# Reading a nanobody interface with ribosomal protein L7Ae

The target is ribosomal protein L7Ae from Eubacteriales: MNDSVLNLLGLCRRAGRLSLGHDACKQAINSGKAKLCIICSDASERLSDEISGLAKAHNKTVYDVKYTMLDIKQALSFKAAVFTVDDEGFAKSLIAKLNENQSGEERIL

The starting nanobody, numbered sequentially along its chain, is: QVQLQESGGGLVQAGGSLRLSCTTSGFRTRIYYVSWFRQAPGEEREFVGAIDGDGGDTYYADSVKGRFTISRDNAKNTFYLQMNSLKTEDTAVYYCAARGLYQDGDFRPELYSYWGQGTQVTVSS

This is the structural model for those sequences.
Amino acid sequence: MNDSVLNLLGLCRRAGRLSLGHDACKQAINSGKAKLCIICSDASERLSDEISGLAKAHNKTVYDVKYTMLDIKQALSFKAAVFTVDDEGFAKSLIAKLNENQSGEERIL
Amino acid sequence: QVQLQESGGGLVQAGGSLRLSCTTSGFRTRIYYVSWFRQAPGEEREFVGAIDGDGGDTYYADSVKGRFTISRDNAKNTFYLQMNSLKTEDTAVYYCAARGLYQDGDFRPELYSYWGQGTQVTVSS
Repeated sequence: MNDSVLNLLGLCRRAGRLSLGHDACKQAINSGKAKLCIICSDASERLSDEISGLAKAHNKTVYDVKYTMLDIKQALSFKAAVFTVDDEGFAKSLIAKLNENQSGEERIL
Repeated sequence: QVQLQESGGGLVQAGGSLRLSCTTSGFRTRIYYVSWFRQAPGEEREFVGAIDGDGGDTYYADSVKGRFTISRDNAKNTFYLQMNSLKTEDTAVYYCAARGLYQDGDFRPELYSYWGQGTQVTVSS
């Protein structure tokens, strides 16, 4: 496992800073606990619309990532299409790593 | 393969108008913003404006507000920057950019994952 994002997500889980799956994610957003909402690339359109809409309504940062539920299962030992990062420090680090990895190749500079 | 390609740049006299296009393809995730940036020689990239992927809400830098308009076609594959009342200080390479990150009110270039190659706009006096 050589993916820096997936490695950091593993650390987040061991620290107890993830809310995994539809119901936990909604609860974390509604309670204000969520600092970053992650939507996997193979989340259904209905689920993605619901969670992104809820997160935006609560002014929460949302990232639709390239990882599938299978990628998340391999990294976290839990299958989830949506989840939240419930710590500001972890969230900031993940956003930075995601911005580097999501393009997959070329920033034209 | 996500691709953004700008077109429509060129030479125009001050006070004139120009319309830039950004053709997009290959997105596998939801895109929350498509934005225009510009960079003059020796300067950092400057935010010009953005359009929200859902509702078409638009945002503009103060330096272009009232003169520039961002729009999209119904297929959502092409985004436009209509530039009116052009000034010599609008001379720059213009870039189209996109991101899968929603973070309201923050349009720093570091938050964008996908960039076009740029198109030159030159405004002569």

Every structure and every effect of a mutation described here is a computer prediction, not a measurement.

## The aromatic contacts around target V62

How does the Y102->E variant bind compared with the starting design, our first incumbent? It is predicted to bind far more weakly. Binder Y102, in CDR3, rests against target K56 and V62, and its backbone hydrogen-bonds to that of V62. With glutamate, the nanobody cannot be placed reliably. Glutamate has the same backbone groups to offer, so the likely problem is the exchange of a broad ring for a charged side chain.

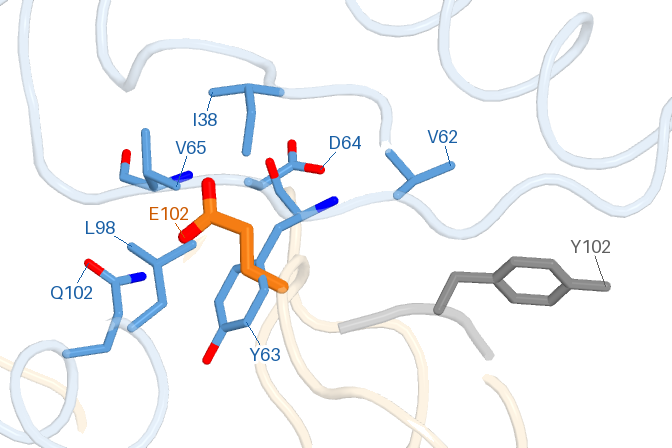
Y102->E laid onto the incumbent's pose, with the old side chain gray, the new one orange, and target residues including V62, Y63 and D64 blue. Only one of the repeated predictions is pictured each time, with dashes for its possible hydrogen bonds; the description keeps to bonds found in a majority of the models.

Does Y102->M loosen the binder's hold on the target? Yes, the predicted hold is reduced. The modelled pose is again uncertain, though the penalty is smaller than with glutamate. A flexible, nonpolar methionine may replace some of the ring's packing against target K56 and V62, but apparently not enough.

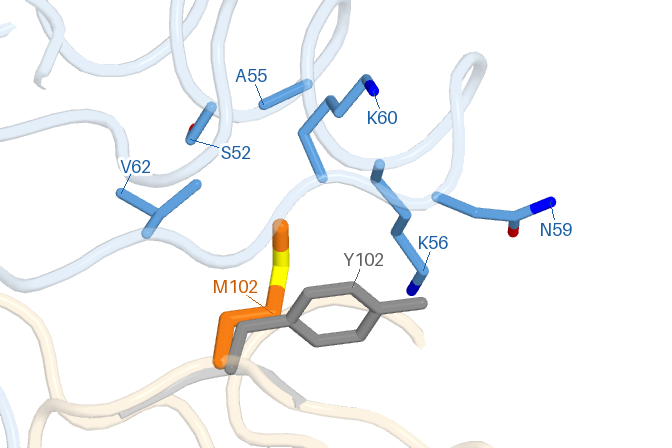
Y102->M beside target A55, K56, K60 and V62.

Is the Y32->N variant a stronger binder than the incumbent? No, it is computed to be much weaker. Binder Y32, in CDR1, lies against target S52, V62 and D64 and hydrogen-bonds to D64. The variant has no dependable pose. Asparagine can also form hydrogen bonds, but it probably lacks the reach and surface area to span this patch.

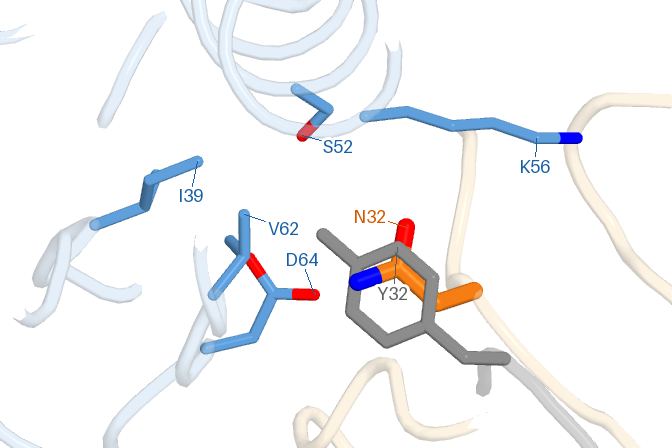
Y32->N with target S52, V62 and D64.

Would Y32->F + S113->G hurt how the binder sticks? Yes, the pair is predicted to hurt, and it leaves the binding geometry unclear. Phenylalanine lacks the hydroxyl that Y32 can offer target D64. Glycine removes the side chain of S113, a CDR3 residue that hydrogen-bonds to target Y63 and touches target Q102. Either loss could be responsible.

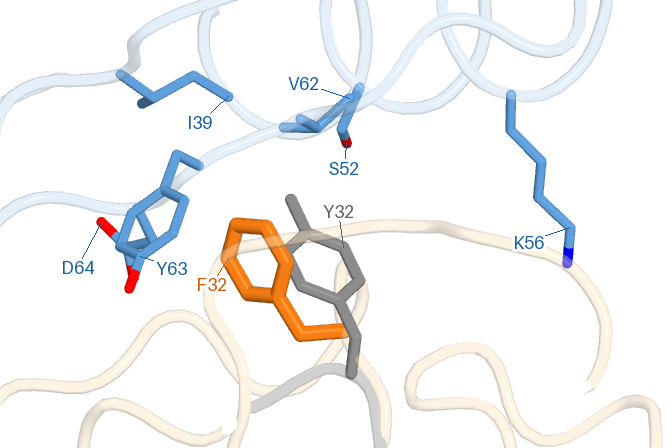
The Y32->F mutation of this pair, near target S52, V62, Y63 and D64.

## The target's K56 helix and neighboring strand

Weaker or stronger: the binder with D54->F? Stronger, according to the prediction. Binder D54, in CDR2, forms a salt bridge with target K56, whereas phenylalanine settles against both S52 and K56 on that helix. Lysine has a long hydrocarbon stem beneath its charge, and covering it may be worth more than an exposed ion pair. This variant becomes the incumbent.

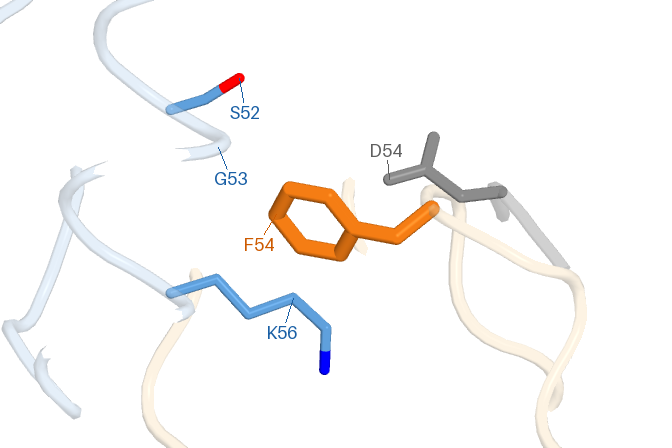
D54->F next to target S52, G53 and K56.

Does the G100->T + S113->A variant gain or lose affinity? It gains a great deal of predicted affinity. In CDR3, T100 keeps glycine's backbone pairing with target D64. It also packs against that residue and adds hydrogen bonds to the D64 backbone and to target Q102. Binder A113 touches target S103 as well as Q102, which serine already reached, and binder T29 picks up contact with target S41.

Threonine's added interactions offer a plausible explanation, but neither mutation is tested alone. Both join F54 in the incumbent.

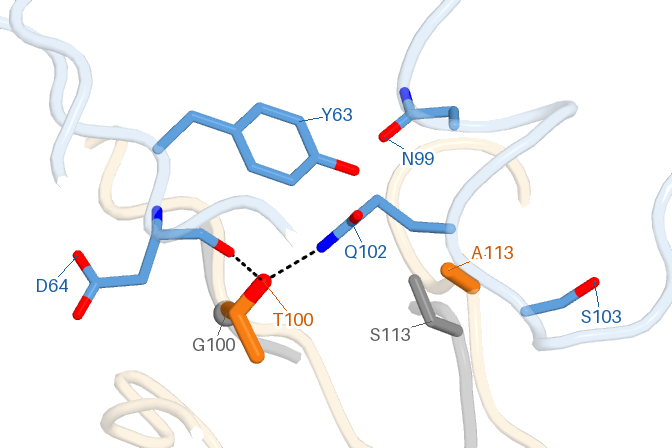
G100->T + S113->A with target Y63, D64, Q102 and S103.

How does L101->F + A113->R bind relative to this new incumbent? Far more weakly, the model suggests. In CDR3, F101 retains leucine's contact with target Y63 and extends to N99. Binder R113 keeps alanine's contacts and adds a hydrogen bond to the target Q102 backbone, while binder D52 and D57 gain salt bridges to target K56.

However, binder T100 loses its packing and its added hydrogen bond at target D64, and binder T29 leaves target S41. The bulkier pair may disturb the fit along the strand in a way that new contacts cannot repay.

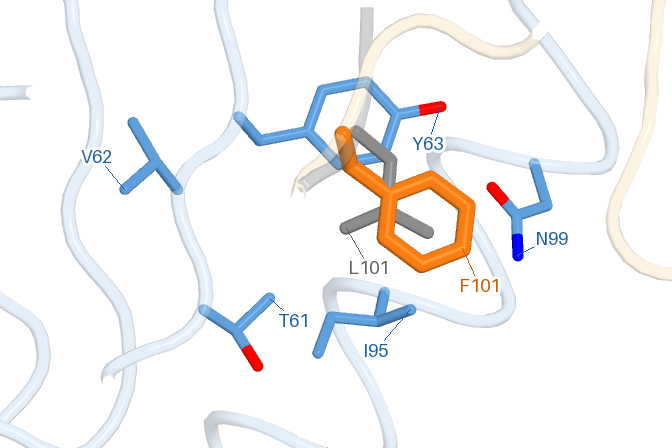
The L101->F mutation of this pair, near target Y63, I95 and N99.

Does Y32->H reduce the binder's grip? Yes, the grip is expected to weaken. Histidine preserves the hydrogen bond to target D64 but gives up tyrosine's packing on S52, V62 and D64. Nearby, binder F54 loses touch with target S52, and binder R30 trades its backbone hydrogen bond to target D64 for packing on S48 and D64. The hydrogen bond alone seems insufficient at position 32.

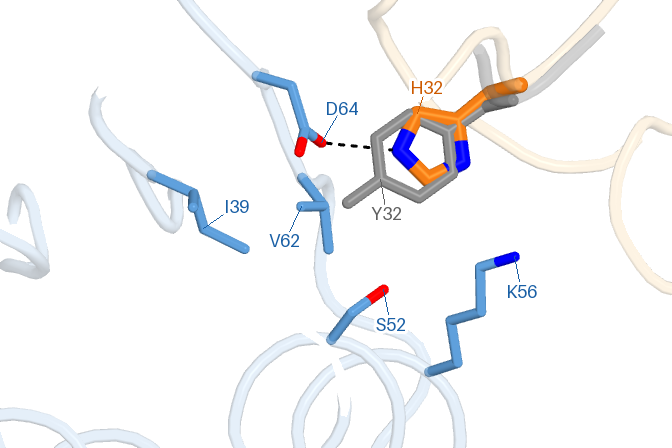
Y32->H among target S52, V62 and D64.

## Around the rim of the interface

Is the Y114->T variant a stronger binder than the incumbent? No, it is modelled as weaker. Binder Y114, at the end of CDR3, leans on target Q102 and S103 and hydrogen-bonds to the Q102 backbone. Threonine makes no lasting contact with the target, presumably because it is too short to cross the gap.

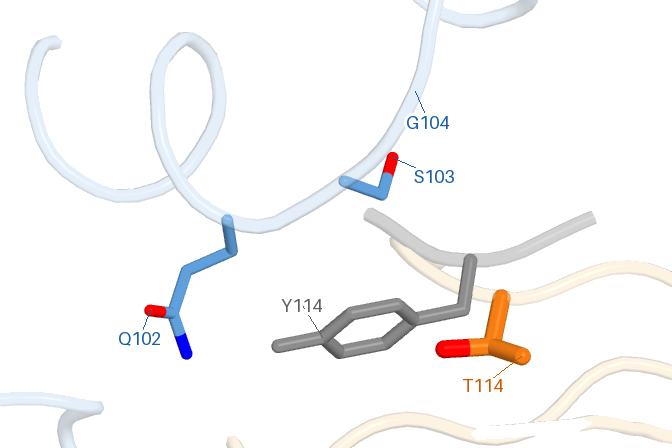
Y114->T with target Q102, S103 and G104.

Would F54->Y + Q103->T harm binding? Yes, the predicted harm is large. Tyrosine at binder position 54 fails to maintain phenylalanine's packing on target S52 and K56. In CDR3, Q103 only grazes target T61 and I95, while T103 sits against T61. Binder R30 also loses its backbone hydrogen bond to target D64. The added hydroxyl may suit the helix contact poorly, but its effect cannot be separated from that of T103.

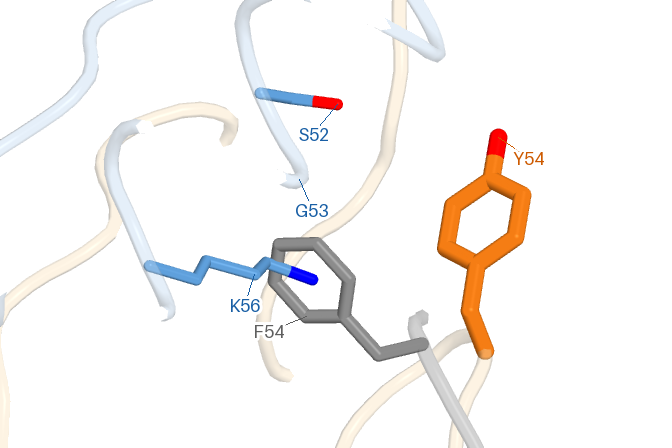
The F54->Y mutation of this pair, beside target S52, G53 and K56.

Is the binder weaker or stronger with T29->S? Neither, as predicted binding is about the same. Binder T29, in CDR1, touches target S41 and D64. Serine, smaller by a methyl group, keeps only the D64 contact, which suggests that touching S41 from here matters little. The incumbent retains T29.

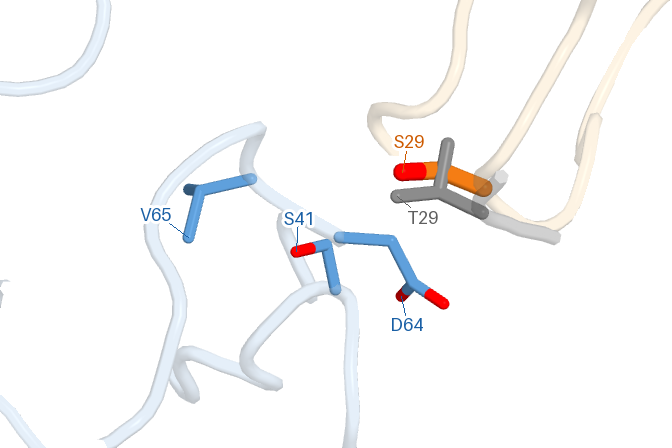
T29->S near target S41, D64 and V65.

Does L111->Y gain or lose affinity for the target? It loses affinity in the prediction. Leucine at this CDR3 position hardly reaches target N99, and the same is true of tyrosine. The contacts do not explain the loss.

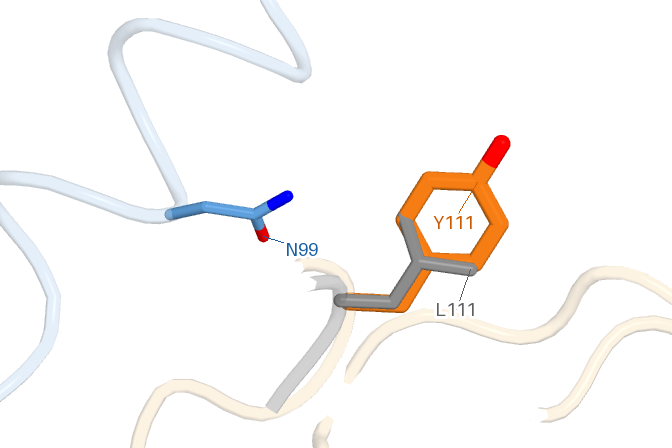
L111->Y with target N99.

How does the R30->Y + D104->S variant compare with the incumbent? It is expected to bind much less tightly. Binder R30, in CDR1, packs against target D49 and forms a salt bridge with it, while its backbone hydrogen-bonds to target D64. Tyrosine merely brushes D64, and the nanobody shifts on the target. In CDR3, both D104 and S104 only skim target N59. Losing the charge pair is a reasonable suspect, though the mutation at 104 may contribute.

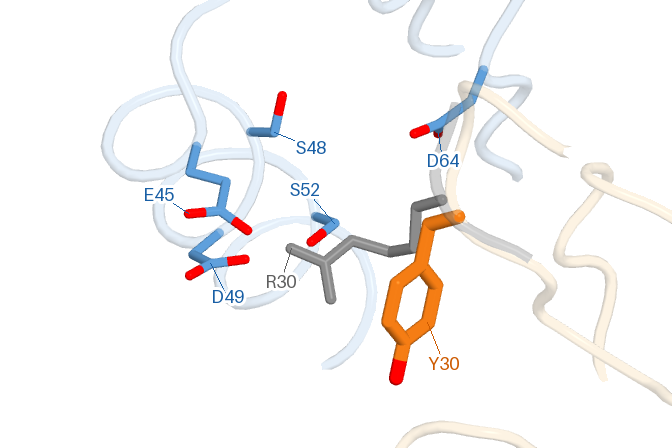
The R30->Y mutation of this pair, with target S48, D49 and D64.

Does R28->S + Y114->F weaken the hold on the target? No, the computed hold is essentially unaffected. Binder R28, in CDR1, has only glancing contact with target S41 and T68, and serine still grazes S41. Binder F114 loses the hydrogen bond to the target Q102 backbone but stays against Q102 and S103. Unless the mutations offset each other, the ring at 114 matters more than its hydroxyl. Neither is carried forward.

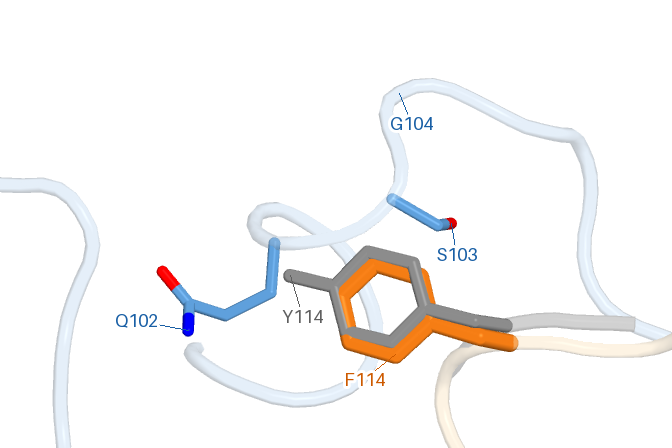
The Y114->F mutation of this pair, beside target Q102, S103 and G104.

Does Y114->S make a stronger binder? No, the prediction is a weaker one. Like threonine, serine loses tyrosine's contacts with target Q102 and S103 and finds no stable replacement. Both small residues carry a hydroxyl, which supports the idea that reach and packing are what this position supplies.

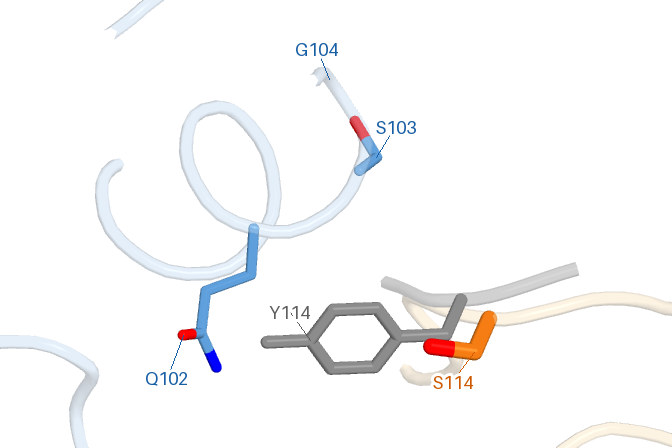
Y114->S with target Q102, S103 and G104.

## CDR3 and CDR1 along the target strand and its flanking loops

Would L101->V hurt how the nanobody sticks? Yes, it is predicted to hurt badly. Binder L101 lies against the ring of target Y63, and with valine no trustworthy pose emerges. Valine is also nonpolar, but it is shorter and branches closer to the backbone. It may fall short of Y63 or disturb the backbone pairing made by binder residues 100 and 102.

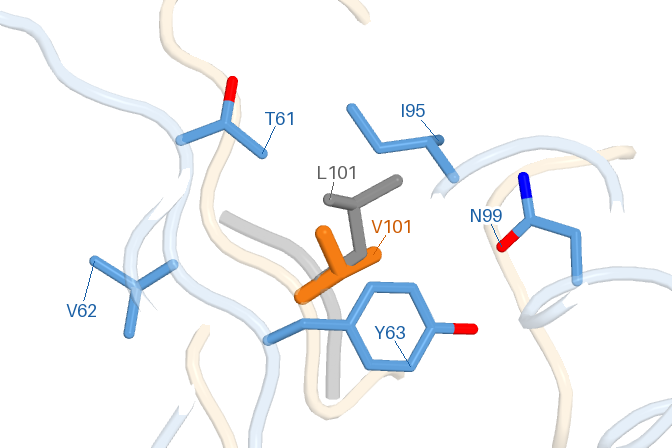
L101->V near target Y63, I95 and N99.

Weaker or stronger: the D104->T variant? Weaker, by the model's estimate. Aspartate and threonine both make only marginal contact with target N59, so the interface offers no clear cause. The result is a reason not to blame the earlier R30->Y + D104->S outcome on position 30 alone.

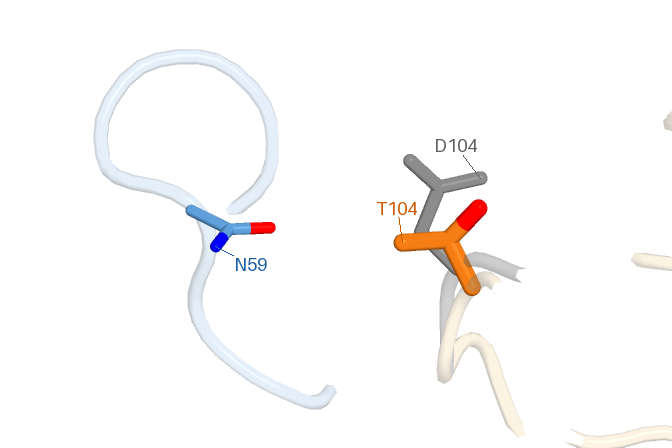
D104->T beside target N59.

Does the R28->W variant gain or lose affinity? It gains predicted affinity. Where arginine scarcely meets target S41 and T68, tryptophan lies against S41, D64, V65 and K66 and hydrogen-bonds to the V65 backbone. Its broad, rigid ring carries an NH donor, a combination that appears to suit this loop surface.

Other binder residues adjust. T29 gains a hydrogen bond to target D64 and leaves target S41, R30 loses its backbone bond to target D64, and T100 loses its bond to target Q102. W28 joins the incumbent.

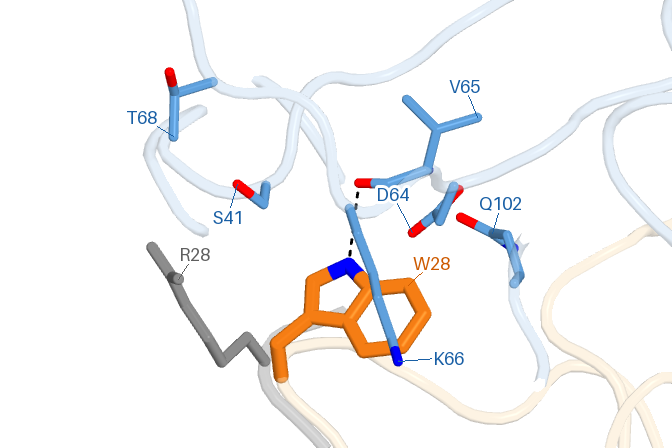
R28->W with target S41, D64, V65 and K66.

How does T29->H + Y102->R bind compared with that incumbent? It is predicted to bind far more weakly, with no reliable placement on the target. Histidine replaces a small residue that touches and hydrogen-bonds to target D64. Arginine removes the ring lying on target K56 and V62 and could bring positive charge close to the lysine. The outcome agrees with the other replacements of binder Y102, although H29 may share the blame.

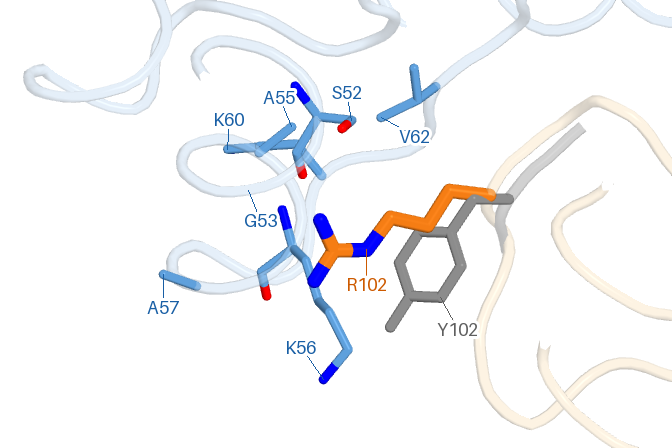
The Y102->R mutation of this pair, laid onto the incumbent's pose near target K56, K60 and V62.

## The interface as a whole

The best design overall carries R28->W + D54->F + G100->T + S113->A. It is predicted to bind far better than the start, and its interface is modelled with confidence.

Its sequence is: QVQLQESGGGLVQAGGSLRLSCTTSGFWTRIYYVSWFRQAPGEEREFVGAIDGFGGDTYYADSVKGRFTISRDNAKNTFYLQMNSLKTEDTAVYYCAARTLYQDGDFRPELYAYWGQGTQVTVSS

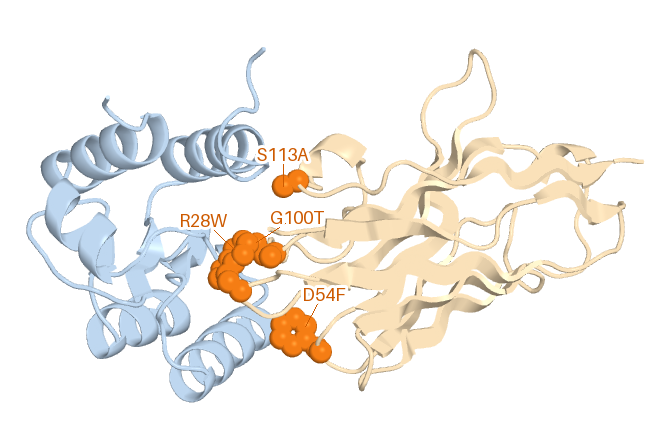
The final complex, with the target pale blue, the binder pale orange and the side chains that differ from the start shown as orange spheres.

What does this target want from a binder? The predictions favor a close fit along the target strand from V62 to D64. Binder T100 and Y102 pair with its backbone, and L101 between them rests on target Y63 and I95. Tyrosine is preferred at binder position 102, where it covers target K56 and V62, and at 32, where it combines packing with a hydrogen bond to target D64. Threonine at 100 and a small alanine at 113 are favored as a pair.

Around that center, the predictions favor tryptophan at binder position 28 for the loop following the strand, phenylalanine at 54 for the helix at target S52 and K56, and an aromatic ring at 114 to reach target Q102. They also support keeping binder R30 opposite target D49, though that evidence comes from a paired mutation. Either threonine or serine serves at binder position 29.

The binder changes they discourage are removing the ring at 102 or 114, shrinking residue 32 or 101, and enlarging 101 and 113 together. The F54->Y + Q103->T pair is also best avoided. Even binder D104 and L111 deserve caution, since the replacements tried there lower predicted affinity although these positions hardly meet the target.